# Mutating a nanobody against a response regulator domain

The surface this nanobody covers is the face of a helix, where methionine and valine lie among polar and charged side chains, together with a nearby acidic loop. It belongs to a response regulatory domain-containing protein from unclassified Elusimicrobiota.

Target sequence: MSDKKRVLVVDDNRNFSQLLQCALEDDFEIFIANDGQEGMEKAVKILPDIILMDIMMPKIAGIEMARLLTAEEETRDIPVIILTGSNLDSGTPALFKQERNVRHFLSKTTPVMDIVAIVKKVLHGG

Starting binder: EVQLVESGGGVVQPGGSLRLSCVASRITLSKGMTAWYRQTPGNQRDWLATILTIGTAFYADSVKGRFTVSRDNAKNTVYLQMNSLRPEDTALYYCRDGRYGYWGQGTLVTVSS

Predicted complex (target, then binder):
């Protein structure tokens, strides 16, 4: 099968998910979920190597998804990068204090190639 | 030795129901995720559903609304309630524990008229 690392992108903005997929697919196997419910379904099904997740999603919000992942031994070590379109202020990281697998908080205005570089860094060592 | 044993399979008509059981020995199912899979000849095992330690369950689209996972901690057992069965649900059904990755031997479900 594929020996590429598997990236799960959870975001209800189809254009942004497509942008990430296009930027990442040369290096990674990409899976897309359009809300937090689908995100959890895919996370428990495939056990991805890293999750990129929006805070504001229908059905299951990003913080609730991060908390569900952390509560289970099988998923608690999967690194998570939080992406937000609204406000990346000092309050955003505080929402995830207990979720140690949350490694980065990025604005969706972050250049896509910087996001790719961070994904590679997290998967290769960090 | 750790063992997962599925039971409750059988022959049923379309529209019928079955309840499968997955009983564990030497591991406690309530301390990790438990998943149900099924397999048809010549194909890989298909994920159907997973129940979390907190009791929340997630389902594949093909079974949503028809299948329900539950757990009885006193019996160290996870169930799969299968309703509105269809011929395409015919398969060998397996449970799997998420902590250690053990599989049961499977129980056969046949849906035919």
């Amino acid at each position: 099968m594929s020996d590429k690392k598997r990236v799960l992108v959870v975001d209800d903005n189809r254009n942004f998910s497509q942008l990430l997929q296009c930027a990442l697919e040369d290096d990674f196997e990409i899976f897309i979920a359009n809300d937090g419910q689908e995100g959890m379904e895919k996370a428990v099904k495939i056990l991805p190597d890293i999750i990129l997740m929006d805070i504001m999603m229908p059905k299951i919000a990003g913080i609730e998804m991060a908390r569900l992942l952390t509560a289970e031994e099988e998923t608690r070590d999967i690194p998570v990068i939080i992406l937000t379109g609204s406000n990346l202020d000092s309050g955003t990281p505080a929402l995830f204090k207990q979720e140690r697998n949350v490694r980065h908080f990025l604005s969706k205005t972050t250049p896509v190639m910087d996001i790719v570089a961070i994904v590679k860094k997290v998967l290769h060592g960090g | 030795e750790v063992q997962l044993v599925e039971s409750g399979g059988g022959v049923v008509q379309p529209g019928g129901s079955l309840r499968l059981s997955c009983v564990a020995s030497r591991i406690t199912l309530s301390k990790g995720m438990t998943a149900w899979y099924r397999q048809t000849p010549g194909n890989q095992r298909d994920w159907l559903a997973t129940i979390l330690t907190i009791g929340t369950a997630f389902y594949a689209d093909s079974v949503k609304g028809r299948f329900t996972v539950s757990r009885d901690n006193a019996k160290n057992t996870v169930y799969l309630q299968m309703n509105s069965l269809r011929p395409e649900d015919t398969a060998l059904y397996y449970c799997r524990d998420g902590r250690y990755g053990y599989w049961g031997q499977g129980t056969l479900v046949t849906v035919s008229s």

Residues are numbered sequentially along each chain, without an antibody numbering scheme. Every structure and change in binding described here is a computational prediction, not an observation.

At the start, the binder's CDR2 and framework lie against the target helix from Gln37 to Lys45, while residues from all three CDRs meet the loop formed by Glu72, Glu73 and Glu74. Each trial mutates the incumbent, the best design so far, and is compared with it.

Trial 1. Leu52Ile alters a CDR2 residue that rests against the target's Glu72. As a result of this mutation, predicted affinity decreases, and the starting design remains the incumbent. Isoleucine still touches Glu72, but the binder's Phe58 loses contact with the target's Ile60. Moving the side chain's branch closer to the backbone may shift how CDR2 sits.

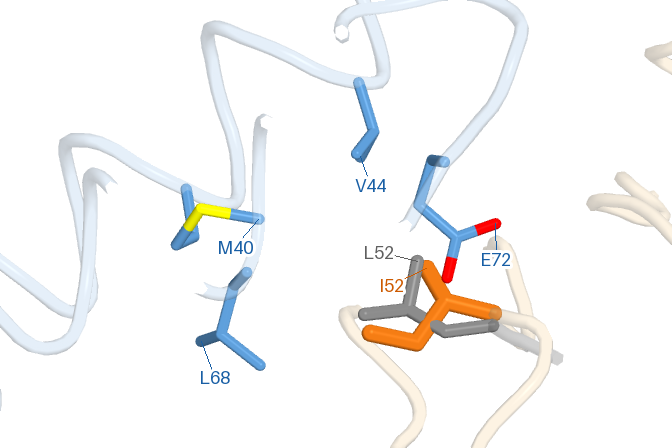
Leu52Ile, with the old side chain in gray, the new one in orange, and the target's Met40, Val44, Leu68 and Glu72 in blue. In every panel, a dashed line is a polar contact in that particular model; some don't hold up in repeat predictions, and the text doesn't count them.

Trial 2. Leu52Met + Phe58Tyr + Tyr59Trp changes three CDR2 residues. Leu52 touches the target's Glu72, Phe58 lies across Gln37, Met40, Glu41 and Ile60, and Tyr59 grazes Glu41. Together they lower predicted affinity sharply, and the incumbent stays. The variant cannot be placed reliably on the target. Larger aromatic side chains may crowd the helix, but no single mutation can be blamed.

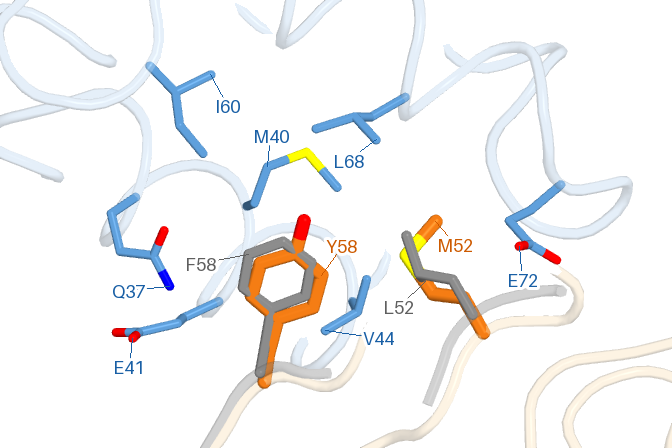
Phe58Tyr and Leu52Met, with the target's Gln37, Met40, Glu41, Ile60 and Glu72.

Trial 3. Thr50Leu replaces a small CDR2 residue in contact with the target's Val44. The substitution greatly reduces modelled affinity and is dropped. No dependable binding geometry emerges. Although leucine is a natural chemical partner for valine, the space here probably cannot hold the longer side chain.

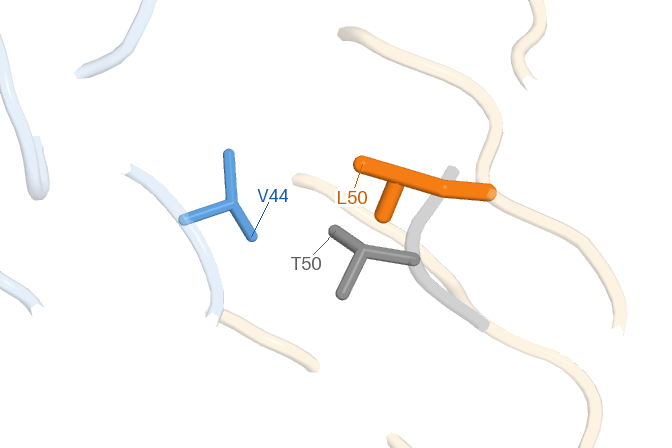
Thr50Leu beside the target's Val44.

Trial 4. Thr56Arg changes a CDR2 residue that has no lasting contact with the target. Predicted binding goes up relative to the incumbent, and this variant takes its place. Arg56 lies against the target's Ile60 and forms a salt bridge with Glu64. Arginine seems to suit the site in two ways: its long hydrocarbon stem can cover a nonpolar group, and its positive tip reaches a carboxylate too distant for threonine.

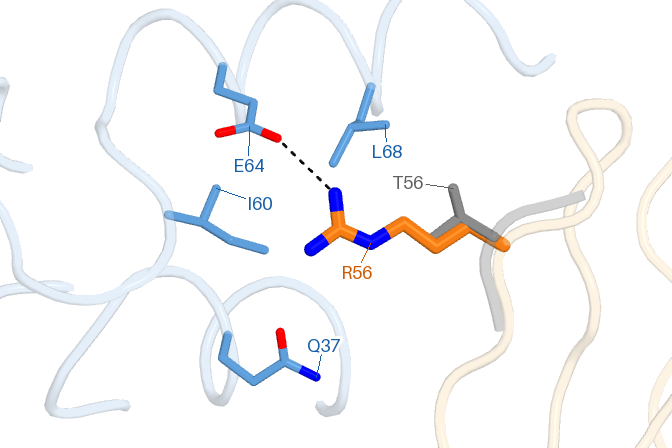
Thr56Arg, with the target's Gln37, Ile60, Glu64 and Leu68.

Trial 5. Ala57Leu + Phe58Leu + Arg99Lys spans CDR2 and CDR3. Ala57 has no stable partner, Phe58 covers the target's Gln37, Met40, Glu41 and Ile60, and Arg99 makes a salt bridge with Glu73 and a backbone hydrogen bond to Glu74. With these mutations, computed affinity increases, and all three join Arg56 in the new incumbent.

Leu57 makes a backbone hydrogen bond to Gln37, Leu58 settles against Met40, Glu41 and Val44, and Lys99 only brushes Glu73. Elsewhere in the binder, Met33 and Tyr59 gain backbone hydrogen bonds to Glu72 and Glu41, respectively, and Arg96 pairs with Glu74. Thr50 leaves Val44, and Thr53 loses its packing against Glu72 while keeping its hydrogen bonds. A smaller residue at 58 may let the CDR2 backbone approach the helix, though the credit belongs to the set.

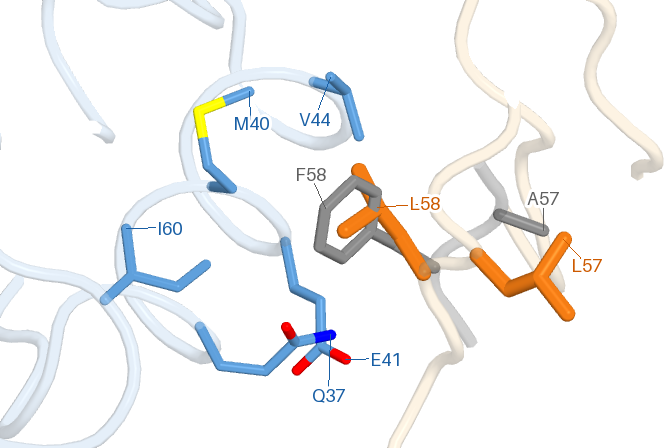
Phe58Leu and Ala57Leu, with the target's Gln37, Met40, Glu41, Val44 and Ile60.

Trial 6. Gly98Arg puts a positive side chain on a CDR3 residue that skims the target's Glu73 and Glu74. This change lowers predicted affinity steeply and is not kept. The modelled complex becomes uncertain, despite the apparent match of charges. There may be no room for arginine, or the loop may need a backbone conformation that glycine adopts most easily.

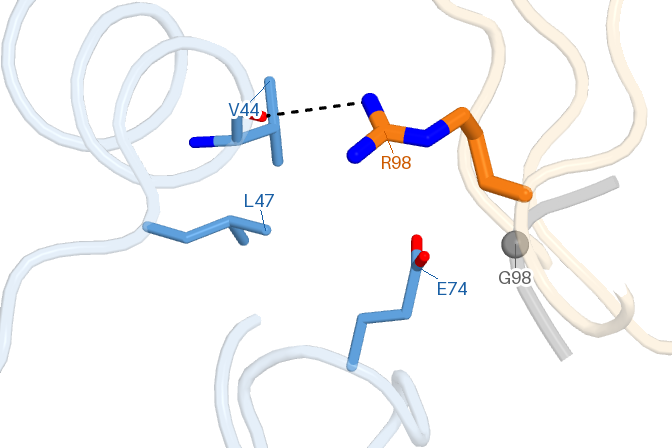
Gly98Arg, with the target's Val44, Leu47 and Glu74.

Trial 7. Ile54Val shortens a CDR2 side chain that, in the incumbent, rests on the target's Leu68. The substitution is roughly neutral for predicted affinity, so Ile54 stays. Valine makes only glancing contact with Leu68 and Glu72. The packing supplied by isoleucine's extra carbon evidently contributes little.

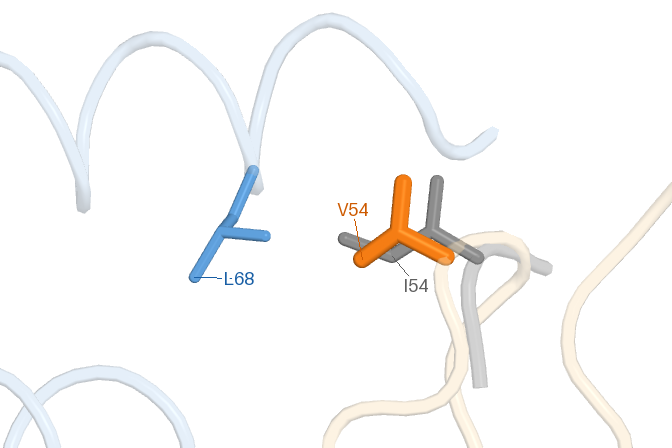
Ile54Val beside the target's Leu68.

Trial 8. Thr53Asn + Leu57His + Arg96Phe alters three binder residues with polar contacts. Thr53 hydrogen-bonds to the target's Glu72 through both side chain and backbone, the backbone of Leu57 bonds to Gln37, and Arg96 pairs with Glu74. Computed binding falls far below that of the incumbent, which is retained. The variant has no well-defined position on the target. Phenylalanine cannot replace a salt bridge, and asparagine presents its polar groups differently from threonine, but the individual costs cannot be separated.

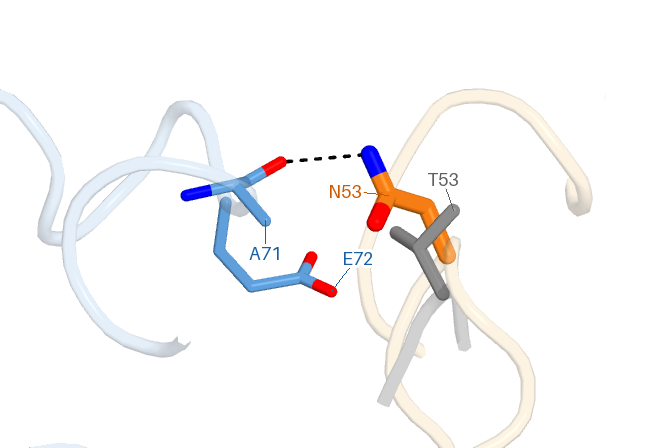
Thr53Asn, with the target's Ala71 and Glu72.

Trial 9. Arg56Ile + Leu57Ala + Leu58Phe changes position 56 and returns 57 and 58 to their starting residues. In the incumbent, Arg56 touches the target's Ile60, pairs with Glu64 and also hydrogen-bonds to Gln37. Leu57 bonds to Gln37 too, and Leu58 covers Met40, Glu41 and Val44. As a result of these mutations, predicted affinity decreases, and the incumbent stands.

Ile56 merely grazes Leu68, Ala57 has no steady partner, and Phe58 resumes its original contacts. The binder's Thr50 and Thr53 regain their packing, and Lys99 pairs with Glu73. However, Trp47 leaves Val44, and the backbone bonds from Met33 to Glu72 and from Tyr59 to Glu41 disappear. This return toward the starting arrangement suggests that residues 57 and 58 help set how the binder sits, although losing Arg56 could also account for the decline.

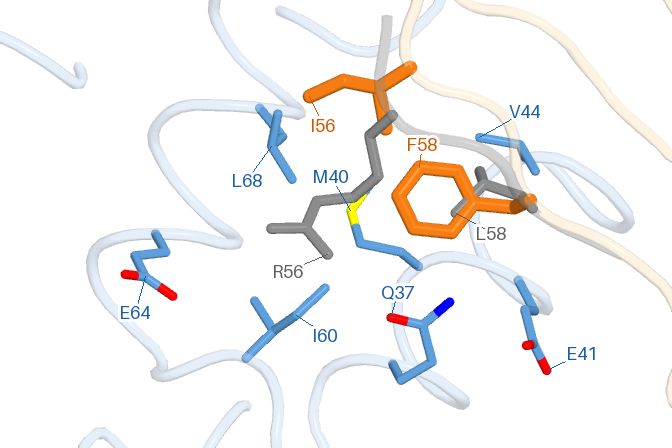
Leu58Phe and Arg56Ile, with the target's Gln37, Met40, Glu41, Val44, Ile60, Glu64 and Leu68.

Trial 10. Gly32Ser + Leu58Ile + Lys99Val makes a change in each CDR. Gly32 lightly touches the target's Glu72, Leu58 sits against Met40, Glu41 and Val44, and Lys99 brushes Glu73. The combination lowers modelled affinity severely and is set aside. With no trustworthy structure, the cause is open. Isoleucine may fit the helix poorly, valine removes a positive charge near the acidic loop, and serine may constrain CDR1.

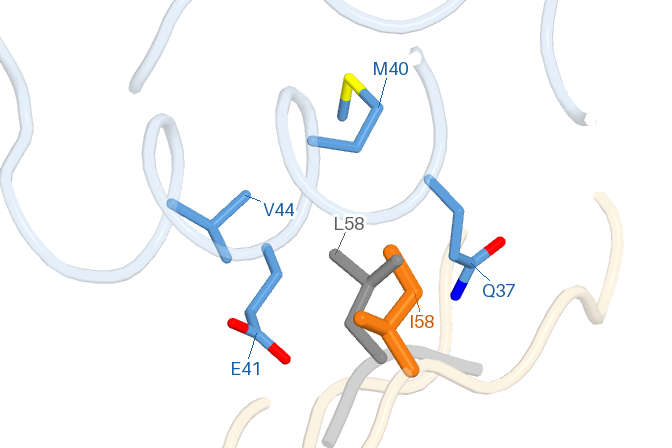
Leu58Ile, with the target's Gln37, Met40, Glu41 and Val44.

Trial 11. Arg56Tyr replaces the binder residue that reaches the target's Gln37, Ile60 and Glu64. The substitution strongly reduces predicted affinity, so Arg56 is retained. The variant finds no convincing placement. Tyrosine can pack and donate a hydrogen bond, but it has no positive charge to offer Glu64, and its rigid ring probably cannot follow arginine's path across the surface.

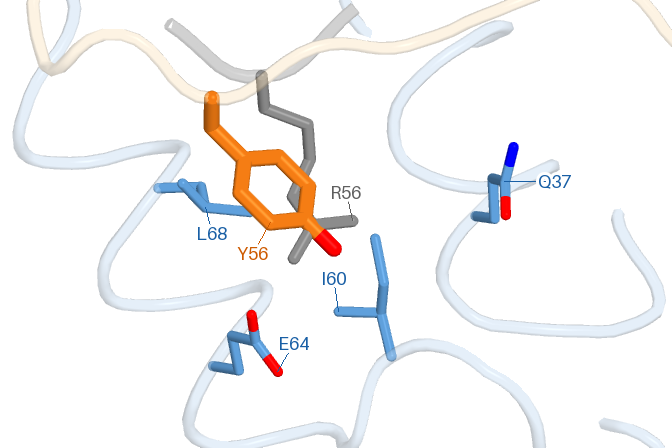
Arg56Tyr, with the target's Gln37, Ile60, Glu64 and Leu68.

Trial 12. Arg56Asn + Arg96Tyr + Gly98Asn changes the binder's partners for the target's Glu64 and Glu74, along with the glycine that skims Glu73 and Glu74. Predicted binding is down by a wide margin, and the incumbent is unchanged. How this variant would bind is unresolved. It gives up the charges behind both salt bridges and adds a side chain at 98, any of which could contribute.

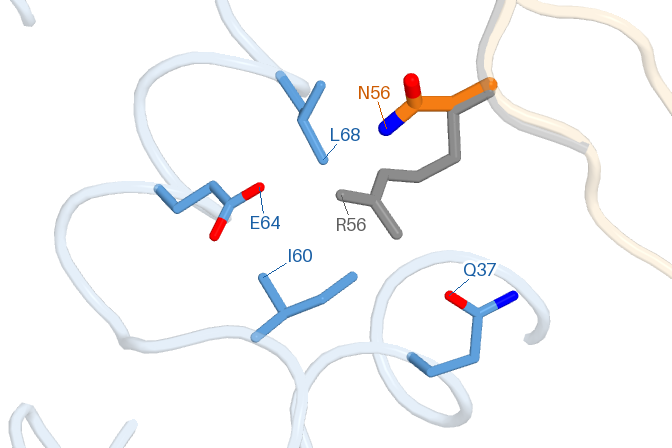
Arg56Asn, with the variant laid onto the earlier design's pose near the target's Gln37, Ile60, Glu64 and Leu68.

Trial 13. Thr53Val swaps a hydroxyl for a methyl group on the CDR2 residue that hydrogen-bonds to the target's Glu72. As a result, computed affinity drops steeply, and Thr53 stays. Valine keeps the backbone bond and lies against Glu72, but the side-chain hydrogen bond is gone. Because the two residues are almost the same shape, this is good evidence that the hydroxyl matters.

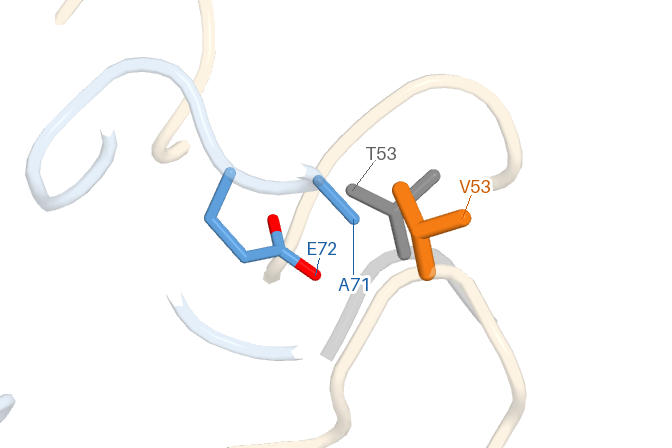
Thr53Val, with the target's Ala71 and Glu72.

Trial 14. Gly32Lys adds a positive side chain where CDR1 makes slight contact with the target's Glu72. The mutation lowers predicted affinity greatly and is discarded. Lys32 does form a salt bridge with Glu73, and the binder's Thr53 and Lys99 gain packing against Glu72 and Leu47, respectively. But the neighboring Met33 loses both its backbone bond and its packing with Glu72, and Arg96 parts from Glu74. The new ion pair apparently costs more in displaced contacts than it supplies.

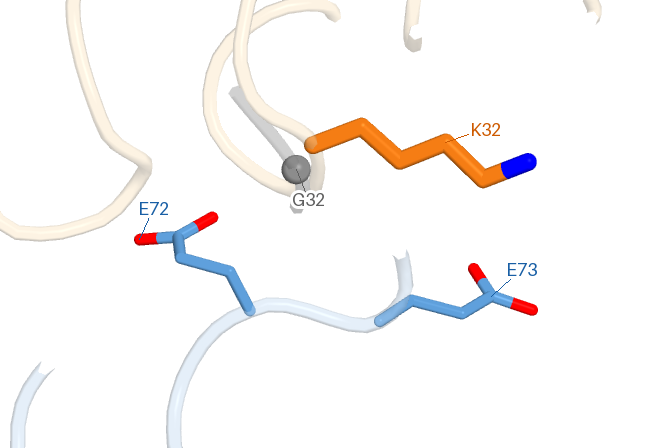
Gly32Lys, with the target's Glu72 and Glu73.

Trial 15. Thr34Asn alters a CDR1 residue with no persistent target contact. The substitution enhances predicted affinity and is carried into a new incumbent. Asn34 has no steady contact either, but the binder's Lys99 now forms a salt bridge with the target's Glu73. An indirect effect on the binder's loops is possible, though the contacts do not show how it would arise.

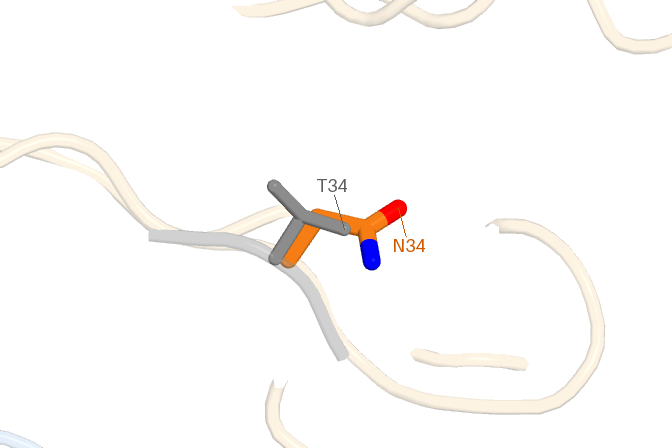
Thr34Asn, with no target residue close enough to be drawn.

Trial 16. Gly98Lys returns to the CDR3 glycine at the edge of the target's Glu73 and Glu74. Modelled binding is far below the incumbent's, so the mutation is not adopted. The complex again lacks a reliable structure. Lysine is slimmer than arginine yet also fares badly, which suggests that the difficulty extends beyond arginine's broad tip.

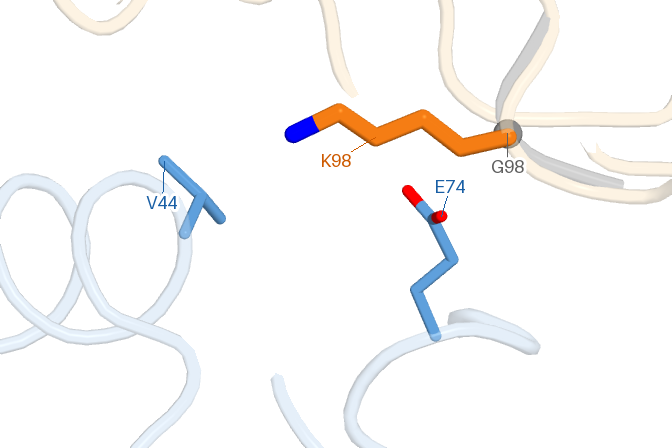
Gly98Lys, with the variant laid onto the earlier design's pose near the target's Val44 and Glu74.

Trial 17. Gly98Asp places a short, negative side chain at the same binder position, beside the target's Glu73 and Glu74. As a result, predicted affinity decreases sharply, and the incumbent holds. No credible docked arrangement is found. Repulsion may contribute, but positive residues also fare badly here, as does the combination containing asparagine. Limited space or a need for glycine's backbone freedom would fit all these variants.

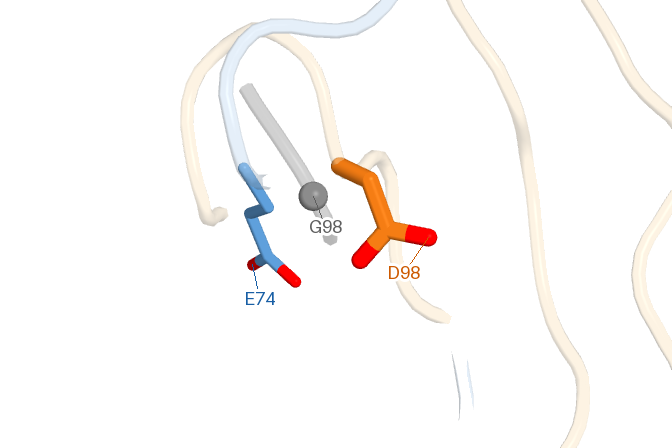
Gly98Asp beside the target's Glu74.

The best design overall is the incumbent from trial 15, which carries Thr34Asn + Thr56Arg + Ala57Leu + Phe58Leu + Arg99Lys. It is predicted to bind far better than the starting design, and its interface is modelled with confidence.

Final binder: EVQLVESGGGVVQPGGSLRLSCVASRITLSKGMNAWYRQTPGNQRDWLATILTIGRLLYADSVKGRFTVSRDNAKNTVYLQMNSLRPEDTALYYCRDGKYGYWGQGTLVTVSS

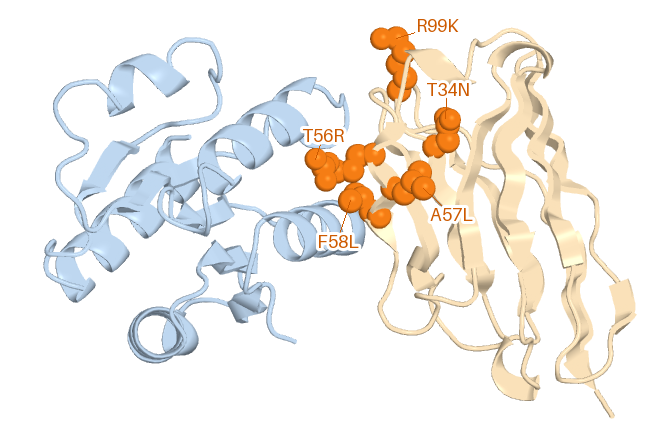
The final complex, with the target in pale blue, the binder in pale orange, and side chains that differ from the start as orange spheres.

Along the target's helices, the predictions favor well-fitted nonpolar side chains bordered by polar contacts. The binder's Trp47 and Leu58 cover the region around Met40, Glu41 and Val44, while the backbone at 57 and 59 bonds to Gln37 and Glu41. The leucines at 57 and 58 are supported only as part of a set. Position 56 favors the reach and charge of arginine, which engages Gln37 and Glu64. Position 52 prefers leucine to isoleucine, whereas 54 accepts isoleucine or valine near Leu68.

At the target's acidic loop, the predictions favor a hydroxyl at binder position 53 for Glu72, Met33 held close against the loop, and positive residues at 96 and 99 for Glu74 and Glu73. Asparagine at 34 helps without a direct contact. They disfavor leucine's bulk at 50, loss of the arginine at 56, and every tested replacement of Gly32 or Gly98. On this acidic surface, added positive charge appears to help only where it reaches a partner without displacing the contacts already in place.